Reshaping an antibody interface against PurS

A surface that mixes exposed hydrocarbon with charges of both signs poses a chemical problem: a binder must cover the greasy side chains without stripping water from charged groups it cannot pair. This site on the bacterial protein PurS, a subunit of phosphoribosylformylglycinamidine synthase, is such a surface, spread over a helix, strands and loops. All structures and binding outcomes described here come from computational prediction, not from measurement.

The target sequence is: MLKAYIDVTLKKSILDPQGTAVKEGLSKLGFEVETVRIGKHIEVTLNDMNRENAEKLIDEMCLKLLINPEIEVYSYRIEEE

The starting antibody Fv is: VH: QVQLQESGPGLVKPSETLSLTCTVSGFSVGNHFWHWVRQAPGKGLEWLGVIYPGGSTNYNTPFTSRLTISVDTSKNQFSLKLSSVTAADTAVYYCARINQSYDFHWGQGTLVTVSS VL: EIVLTQSPDFQSVTPKEKVTITCRASQSVIKNLHWYQQKPDQSPKLLIKHARFLVSGIPSRFSGSGSGTDFTLTINSLEAEDAATYYCQQDVEDPYTFGQGTKLEIK

Predicted structure:
């Protein structure tokens, strides 16, 4: 079986209210940081297939459902299990 | 069936303000990304800017002092104002929806000529 | 700002031949690279989105490939109606940018 590890983050130009809220919370606890950005981690288990077909399938899943392509970008790695 | 249609004066005098409107049909203009792109005669495509959900904007660097993009939800329109125009601003202007829910839509374009 | 450089700028081509157009980005655009066809006096028409996904209604002779910084648009058997200017476009970050264009003409 194959497993895809997908990271979804906001595009650099997109404001991150969750990141801003976390940064404010860290400041109240005494941690001063420049920025906080919050993303999503998604894991998808696939049946065995060749790597090229798996990559195309993961790309379609991301672009059609797992991300909002207007505001988000993604990256992934695929491993055998 | 989302459709975008640009409208506005085809001729603008130098130093005045170019003003265009994009009418959106088949979709609500509110809380979405809307883009303006232009193309000078015989030249390539140039992205001017975007208005984000909530009304904030981001403009391409050469236009930051002259460009205003806004939305009118009551008329289902968004607009472009470019101040202090010169002949270099003569172009076909396109309104566009880019990669919204995997969809792309462009208006048919409107030529604006800057001339005395 | 991400600069997209297309090659070639211009190509005169014979029908039924294979045509390859490249787009190189100055930094990674991941797969946020789209291809447009533009005929005279028309708005840009989307052909390929996200490097390799053919838009519904576009002939299958068009295909795209690449990721990161190097991308290719291929027309496998050119038809006369494919004479046009082709642009790549990135939307990974603001400002969105276009390549300078590739003009294809029929011999």
């Amino acid at each position: 079986m194959l497993k895809a590890y997908i990271d979804v983050t906001l595009k650099k130009s997109i404001l991150d209210p969750q990141g801003t809220a976390v940064k404010e919370g860290l400041s109240k606890l005494g941690f001063e940081v420049e920025t906080v950005r919050i993303g999503k981690h998604i894991e998808v288990t696939l049946n065995d297939m060749n790597r090229e077909n798996a990559e195309k399938l993961i790309d379609e899943m991301c672009l059609k459902l797992l991300i909002n392509p207007e505001i988000e970008v993604y990256s992934y790695r695929i491993e055998e299990e | 069936q989302v459709q975008l249609q640009e409208s506005g004066p085809g001729l603008v005098k130098p130093s005045e303000t170019l003003s265009l409107t994009c009418t959106v049909s088949g979709f609500s203009v509110g809380n979405h990304f809307w883009h303006w792109v232009r193309q000078a005669p015989g030249k390539g495509l140039e992205w001017l800017g975007v208005i984000y959900p909530g009304g904030s904007t981001n403009y391409n660097t050469p236009f930051t002092s002259r460009l205003t993009i806004s939305v009118d939800t009551s008329k289902n329109q968004f607009s472009l104002k470019l101040s202090s125009v010169t002949a270099a601003d003569t172009a076909v202007y396109y309104c566009a929806r880019i990669n919204q829910s995997y969809d792309f839509h462009w208006g048919q374009g409107t030529l604006v000529t800057v001339s005395s | 700002e991400i600069v997209l450089t297309q090659s070639p700028d211009f190509q005169s081509v014979t029908p039924k031949e294979k045509v390859t157009i490249t787009c190189r980005a100055s930094q990674s655009v991941i797969k946020n690279l789209h291809w447009y066809q533009q005929k005279p006096d028309q708005s840009p028409k989307l052909l390929i989105k996200h490097a390799r996904f053919l838009v519904s209604g576009i002939p299958s002779r068009f295909s795209g490939s690449g990721s990161g910084t190097d991308f290719t648009l291929t027309i496998n058997s050119l038809e006369a109606e494919d004479a046009a200017t082709y642009y790549c476009q990135q939307d990974v970050e603001d400002p969105y940018t276009f390549g300078q264009g590739t003009k294809l003409e029929i011999k």

Antibody residues carry the prefix HC (heavy chain) or LC (light chain), and residues without a prefix belong to the target. Numbering is sequential along each chain. Each design modifies the running best, initially the starting antibody.

The first design has phenylalanine in place of HC Tyr52, aspartate in place of HC Asn99, valine in place of HC Gln100 and alanine in place of LC Val55. Computed binding goes down sharply. HC Asn99 originally rests on Pro69 and shares a backbone hydrogen bond with Glu70, which HC Gln100 also touches. The variant has no reliable placement, so the cause stays open.

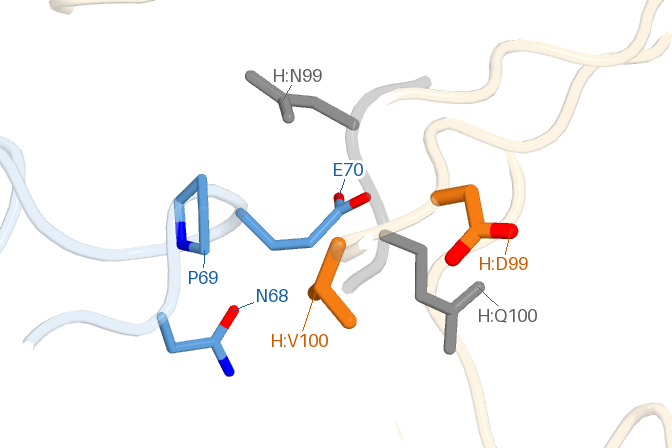
Aspartate at HC 99 and valine at HC 100 near Pro69 and Glu70, with old side chains gray, new ones orange and target residues blue. In every panel, a dashed line is a polar contact in that particular model; the text counts only contacts that most of the models share.

Next come lysine in place of HC Phe33, arginine in place of HC Asn99, phenylalanine in place of LC His50 and histidine in place of LC Phe53. The set is computed to be highly unfavorable. HC Phe33 normally lies against Ile14, Glu70 and Ile71, and a charged lysine may suit the isoleucines poorly, though no dependable complex emerges to show it.

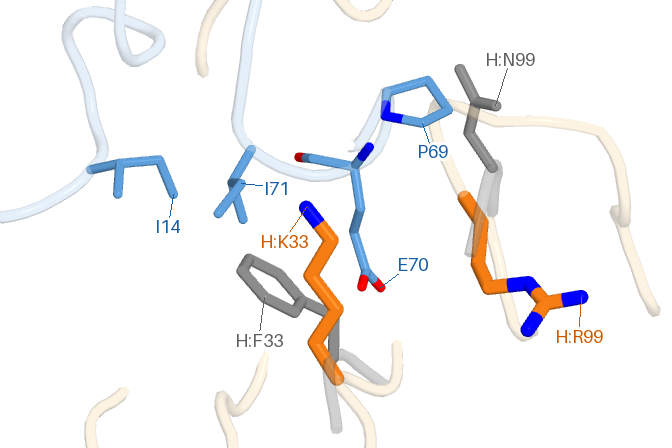
Lysine at HC 33 and arginine at HC 99, overlaid on the earlier pose beside Ile14, Pro69, Glu70 and Ile71.

With isoleucine in place of HC Phe33, phenylalanine in place of HC Tyr102, glycine in place of LC Asp91 and glutamate in place of LC Tyr96, the antibody is predicted to bind far more weakly. Its position is uncertain, but glycine cannot reproduce the salt bridge from LC Asp91 to Lys11.

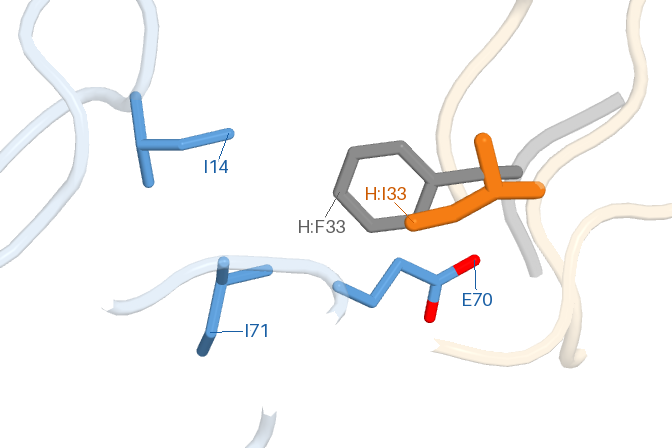
Isoleucine at HC 33, overlaid on the earlier pose beside Ile14, Glu70 and Ile71.

Threonine in place of both HC Asn99 and LC Ile30, with leucine in place of both HC Tyr102 and LC Arg52, is predicted to diminish binding greatly. LC Arg52 had paired with Asp59 and hydrogen-bonded to the Glu55 backbone. A leucine side chain can do neither, a plausible cost, although the new contacts are unresolved.

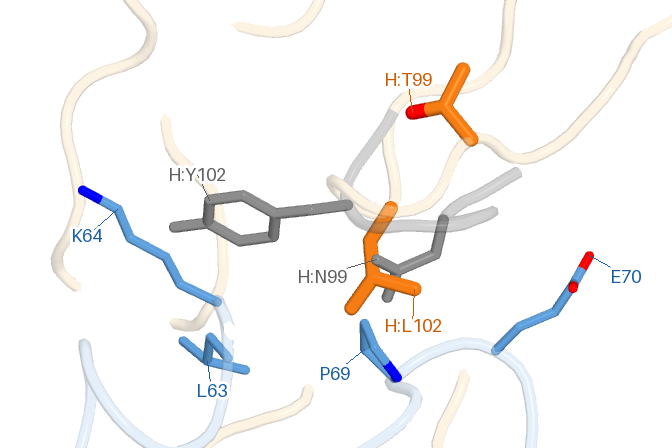
Leucine at HC 102 and threonine at HC 99, overlaid on the earlier pose near Leu63, Pro69 and Glu70.

Another design puts leucine in place of HC Phe33, isoleucine in place of HC Asn99, tyrosine in place of LC Phe53 and asparagine in place of LC Asp91. Computed binding falls steeply, leaving no clear docking arrangement. Losing the ring beside Ile71 or the negative charge facing Lys11 could contribute.

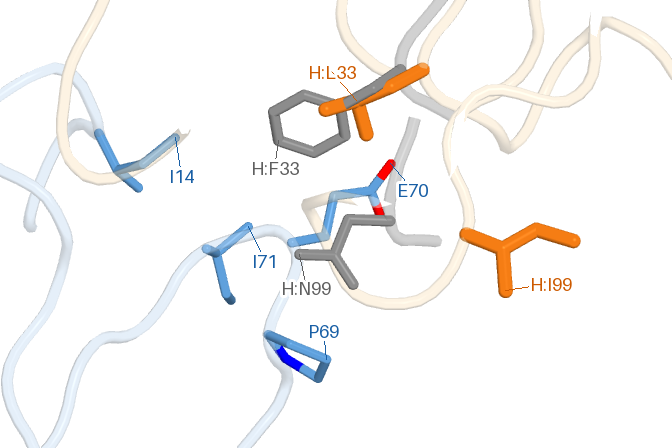
Leucine at HC 33 and isoleucine at HC 99, overlaid on the earlier pose near Ile14, Pro69, Glu70 and Ile71.

Serine in place of HC Asn99, isoleucine in place of HC Gln100, glutamate in place of HC Ser101 and leucine in place of LC Val92 are together computed to be unfavorable. The first two replace residues touching Pro69 and Glu70, and the third adds an acid nearby. Without a trustworthy structure, these effects cannot be separated.

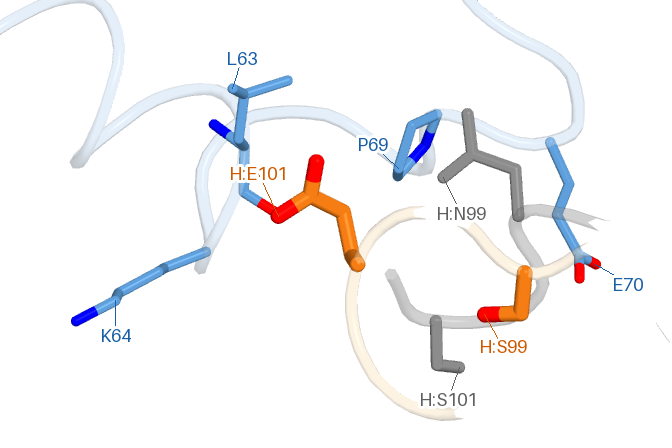
Serine at HC 99 and glutamate at HC 101 with Leu63, Lys64, Pro69 and Glu70.

The next design carries tyrosine in place of both HC His32 and HC Phe104, valine in place of LC Ile30 and leucine in place of LC Asp94. It is predicted to bind much more weakly. Only the two LC positions had steady contacts, with Val73 and Ser13 respectively. Leucine may be a poor neighbor for polar Ser13, but the new geometry is uncertain.

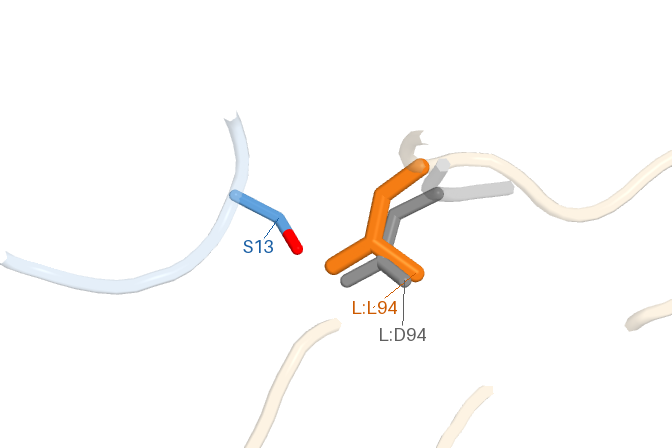
Leucine in place of LC Asp94 beside Ser13.

Tyrosine in place of each of HC Asn99, HC Gln100 and LC Phe53, plus tryptophan in place of HC Tyr102, is predicted to diminish binding. The tryptophan reaches Lys64 as well as Leu63, and LC Glu93 gains contact with Lys12. However, the new HC tyrosines only graze Glu70, and backbone hydrogen bonds to Glu70 and Ser13 disappear. Where LC Phe53 covered Lys56, Asp59, Glu60 and Leu63, tyrosine keeps only Leu63. Larger side chains do not guarantee more contact.

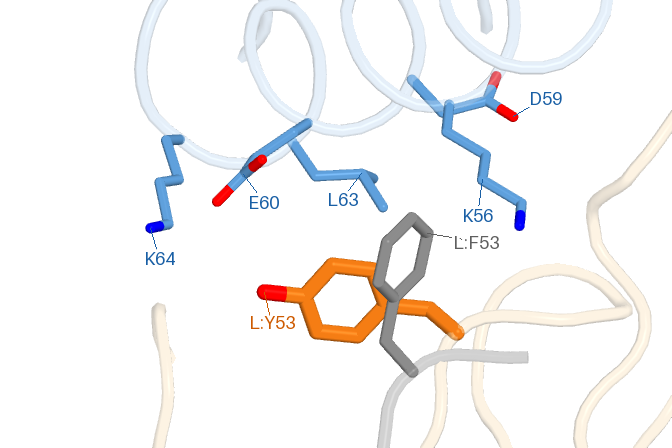
Tyrosine in place of LC Phe53 with Lys56, Asp59, Glu60, Leu63 and Lys64.

Arginine in place of both HC Gln100 and LC Ile30, tyrosine in place of LC Arg52 and glutamate in place of LC Val92 leave computed binding about the same. HC Arg100 meets Pro69 instead of Glu70, while LC Tyr52 holds Asp59 through a hydrogen bond instead of a salt bridge. LC His50 gains a hydrogen bond to Tyr74, but LC Asp91 loses its salt bridge to Lys11. Gains and losses seem to cancel, and the starting antibody remains the running best.

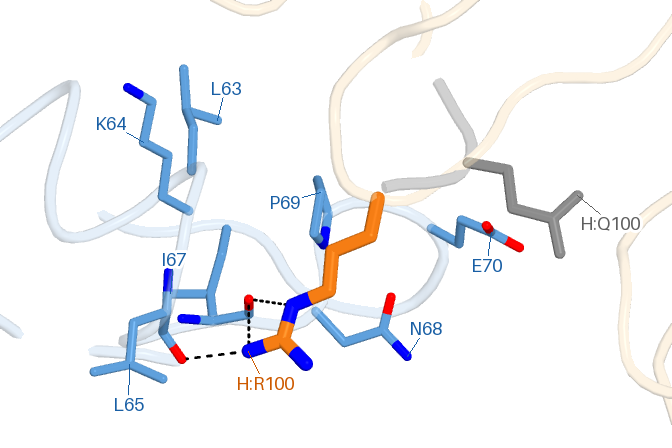
Arginine at HC 100 near Pro69 and Glu70, with the earlier antibody overlaid on the new pose.

Histidine in place of HC Tyr52, aspartate in place of HC Asn99, arginine in place of LC Ile30 and phenylalanine in place of LC Val92 are predicted to boost binding. LC Phe92 settles against Val73, which valine only brushed, and LC Arg30 lies on Ser75, whereas isoleucine met Val73. Broader coverage of this strand may outweigh the apparent costs: HC Asp99 sits near the like charge of Glu70 without the former backbone hydrogen bond, and HC Tyr102 leaves Leu63. All four substitutions enter the running best.

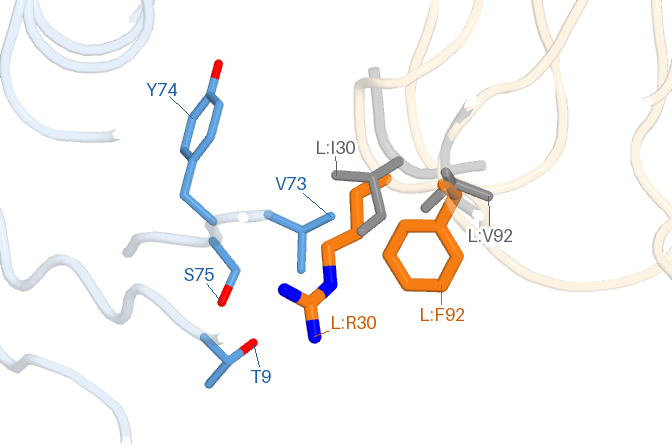
Arginine at LC 30 and phenylalanine at LC 92 with Thr9, Val73, Tyr74 and Ser75.

On this background come histidine in place of HC Phe33, threonine in place of LC Arg30, arginine in place of LC Lys31 and glutamate in place of LC Phe53. Computed binding drops a long way. No convincing complex forms, but glutamate could be repelled by Asp59 and Glu60, where the LC Phe53 ring had rested.

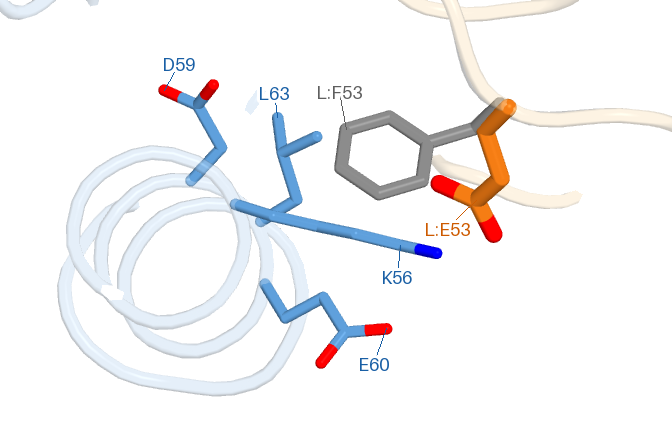
Glutamate at LC 53, overlaid on the earlier pose beside Lys56, Asp59, Glu60 and Leu63.

A design with histidine in place of HC Phe33, isoleucine in place of both HC Gln100 and LC His50, and glutamine in place of LC Arg52 is computed to be strongly unfavorable. It alters the partners of Ile71, Pro69 and Leu63 and removes a positive charge facing Asp59. Its own contacts cannot be assigned reliably.

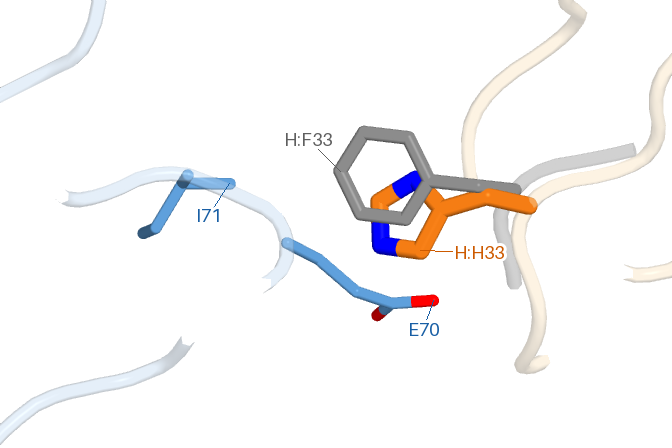
Histidine at HC 33, overlaid on the earlier pose beside Glu70 and Ile71.

With lysine in place of both HC His32 and HC Ser101, threonine in place of HC Phe104 and alanine in place of LC Val55, the antibody is predicted to bind more tightly. HC Lys101 leans on Pro69, which serine scarcely reached, perhaps using its long hydrocarbon stem. The other three positions make no steady target contact before or after, so contacts cannot explain any part they play. This design becomes the running best.

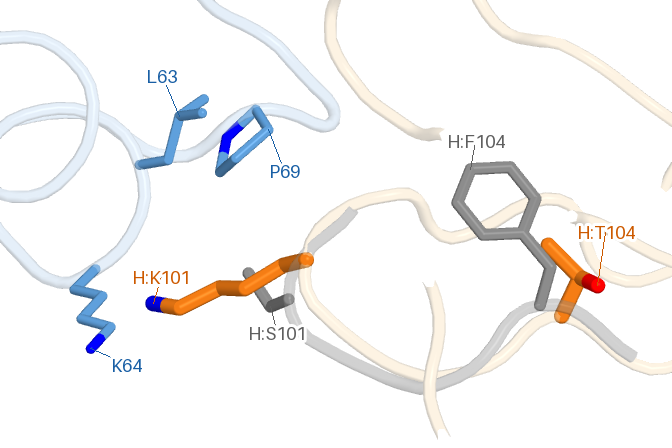
Lysine at HC 101 and threonine at HC 104 with Leu63, Lys64 and Pro69.

Glutamine in place of HC His52, serine in place of LC Arg52, arginine in place of LC Phe53 and leucine in place of LC Phe92 send computed binding sharply down. LC Leu92 still touches Val73, but HC Gln52 only skims Ser13, and LC Ser52 gives up Lys56 and the Asp59 salt bridge. LC Arg53 keeps Leu63 while bringing its positive charge near Lys64. A poorer fit to the helix probably contributes.

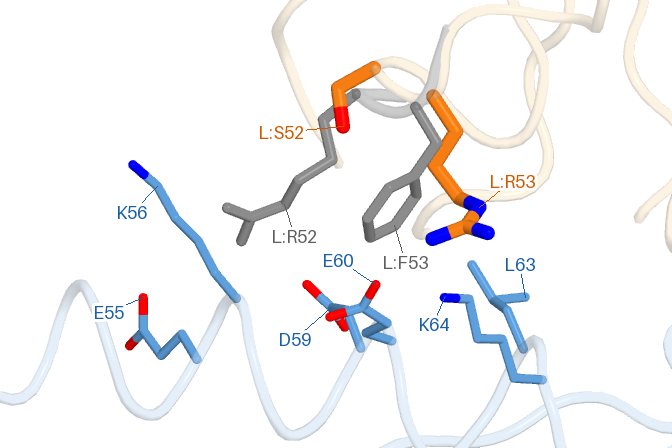
Arginine at LC 53 and serine at LC 52 with Lys56, Asp59, Leu63 and Lys64.

Tyrosine in place of both HC Lys101 and LC Lys31, valine in place of LC His50 and tryptophan in place of LC Phe92 are predicted to diminish binding severely. Tyrosine cannot replace the salt bridge from LC Lys31 to Asp59, and valine may fall short of Leu63, though the modelled complex is too uncertain to confirm either cause.

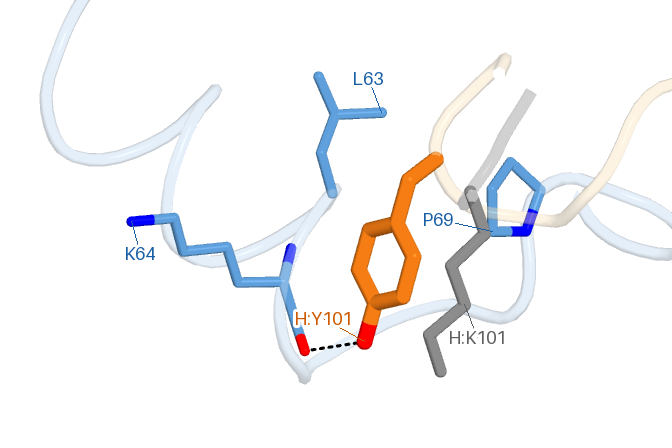
Tyrosine in place of HC Lys101 with Leu63, Lys64 and Pro69.

Another design combines threonine in place of HC His52, isoleucine in place of LC Arg30, methionine in place of LC His50 and tyrosine in place of LC Asp91. It is predicted to bind far more weakly and finds no settled position. The old residues engaged Ser13, Ser75, Leu63 and Lys11, and losing the charge pair with Lys11 is one possible cost.

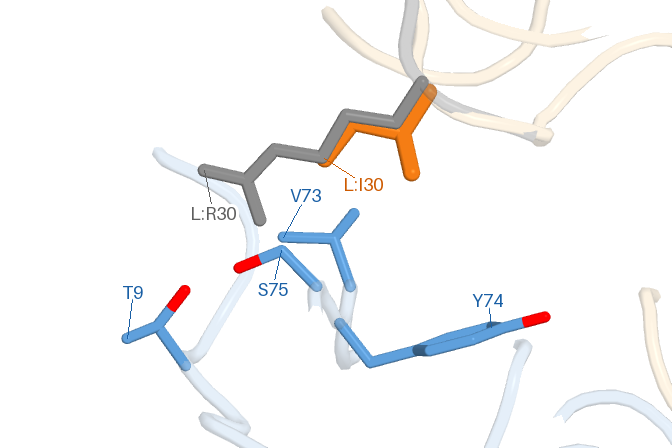
Isoleucine at LC 30, overlaid on the earlier pose near Val73 and Ser75.

The best design overall carries HC Lys32, HC His52, HC Asp99, HC Lys101, HC Thr104, LC Arg30, LC Ala55 and LC Phe92, and is predicted to bind far more tightly than the start.

Its sequence is: VH: QVQLQESGPGLVKPSETLSLTCTVSGFSVGNKFWHWVRQAPGKGLEWLGVIHPGGSTNYNTPFTSRLTISVDTSKNQFSLKLSSVTAADTAVYYCARIDQKYDTHWGQGTLVTVSS VL: EIVLTQSPDFQSVTPKEKVTITCRASQSVRKNLHWYQQKPDQSPKLLIKHARFLASGIPSRFSGSGSGTDFTLTINSLEAEDAATYYCQQDFEDPYTFGQGTKLEIK

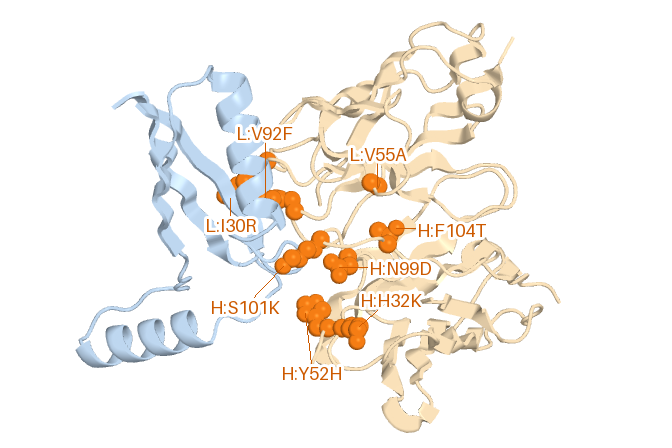
The whole final complex, with the target pale blue, the antibody pale orange and substituted side chains as orange spheres.

Because substitutions always came in groups, lessons about single positions are inferences. Along the helix, the predictions favor positive LC Lys31 and LC Arg52 facing Asp59, with the rings of LC His50 and LC Phe53 over Leu63. At the loops, they favor HC Phe33 against Ile14 and Ile71, acidic LC Asp91 and LC Glu93 opposite Lys11 and Lys12, and the long side chain of HC Lys101 on Pro69. On the strand, they favor aromatic LC Phe92 on Val73 and far-reaching LC Arg30 on Ser75. They disfavor designs that replace HC Phe33, LC His50 or LC Phe53, remove the charge of LC Asp91, shorten LC Arg52 to leucine, glutamine or serine, or crowd bulky rings beside Glu70.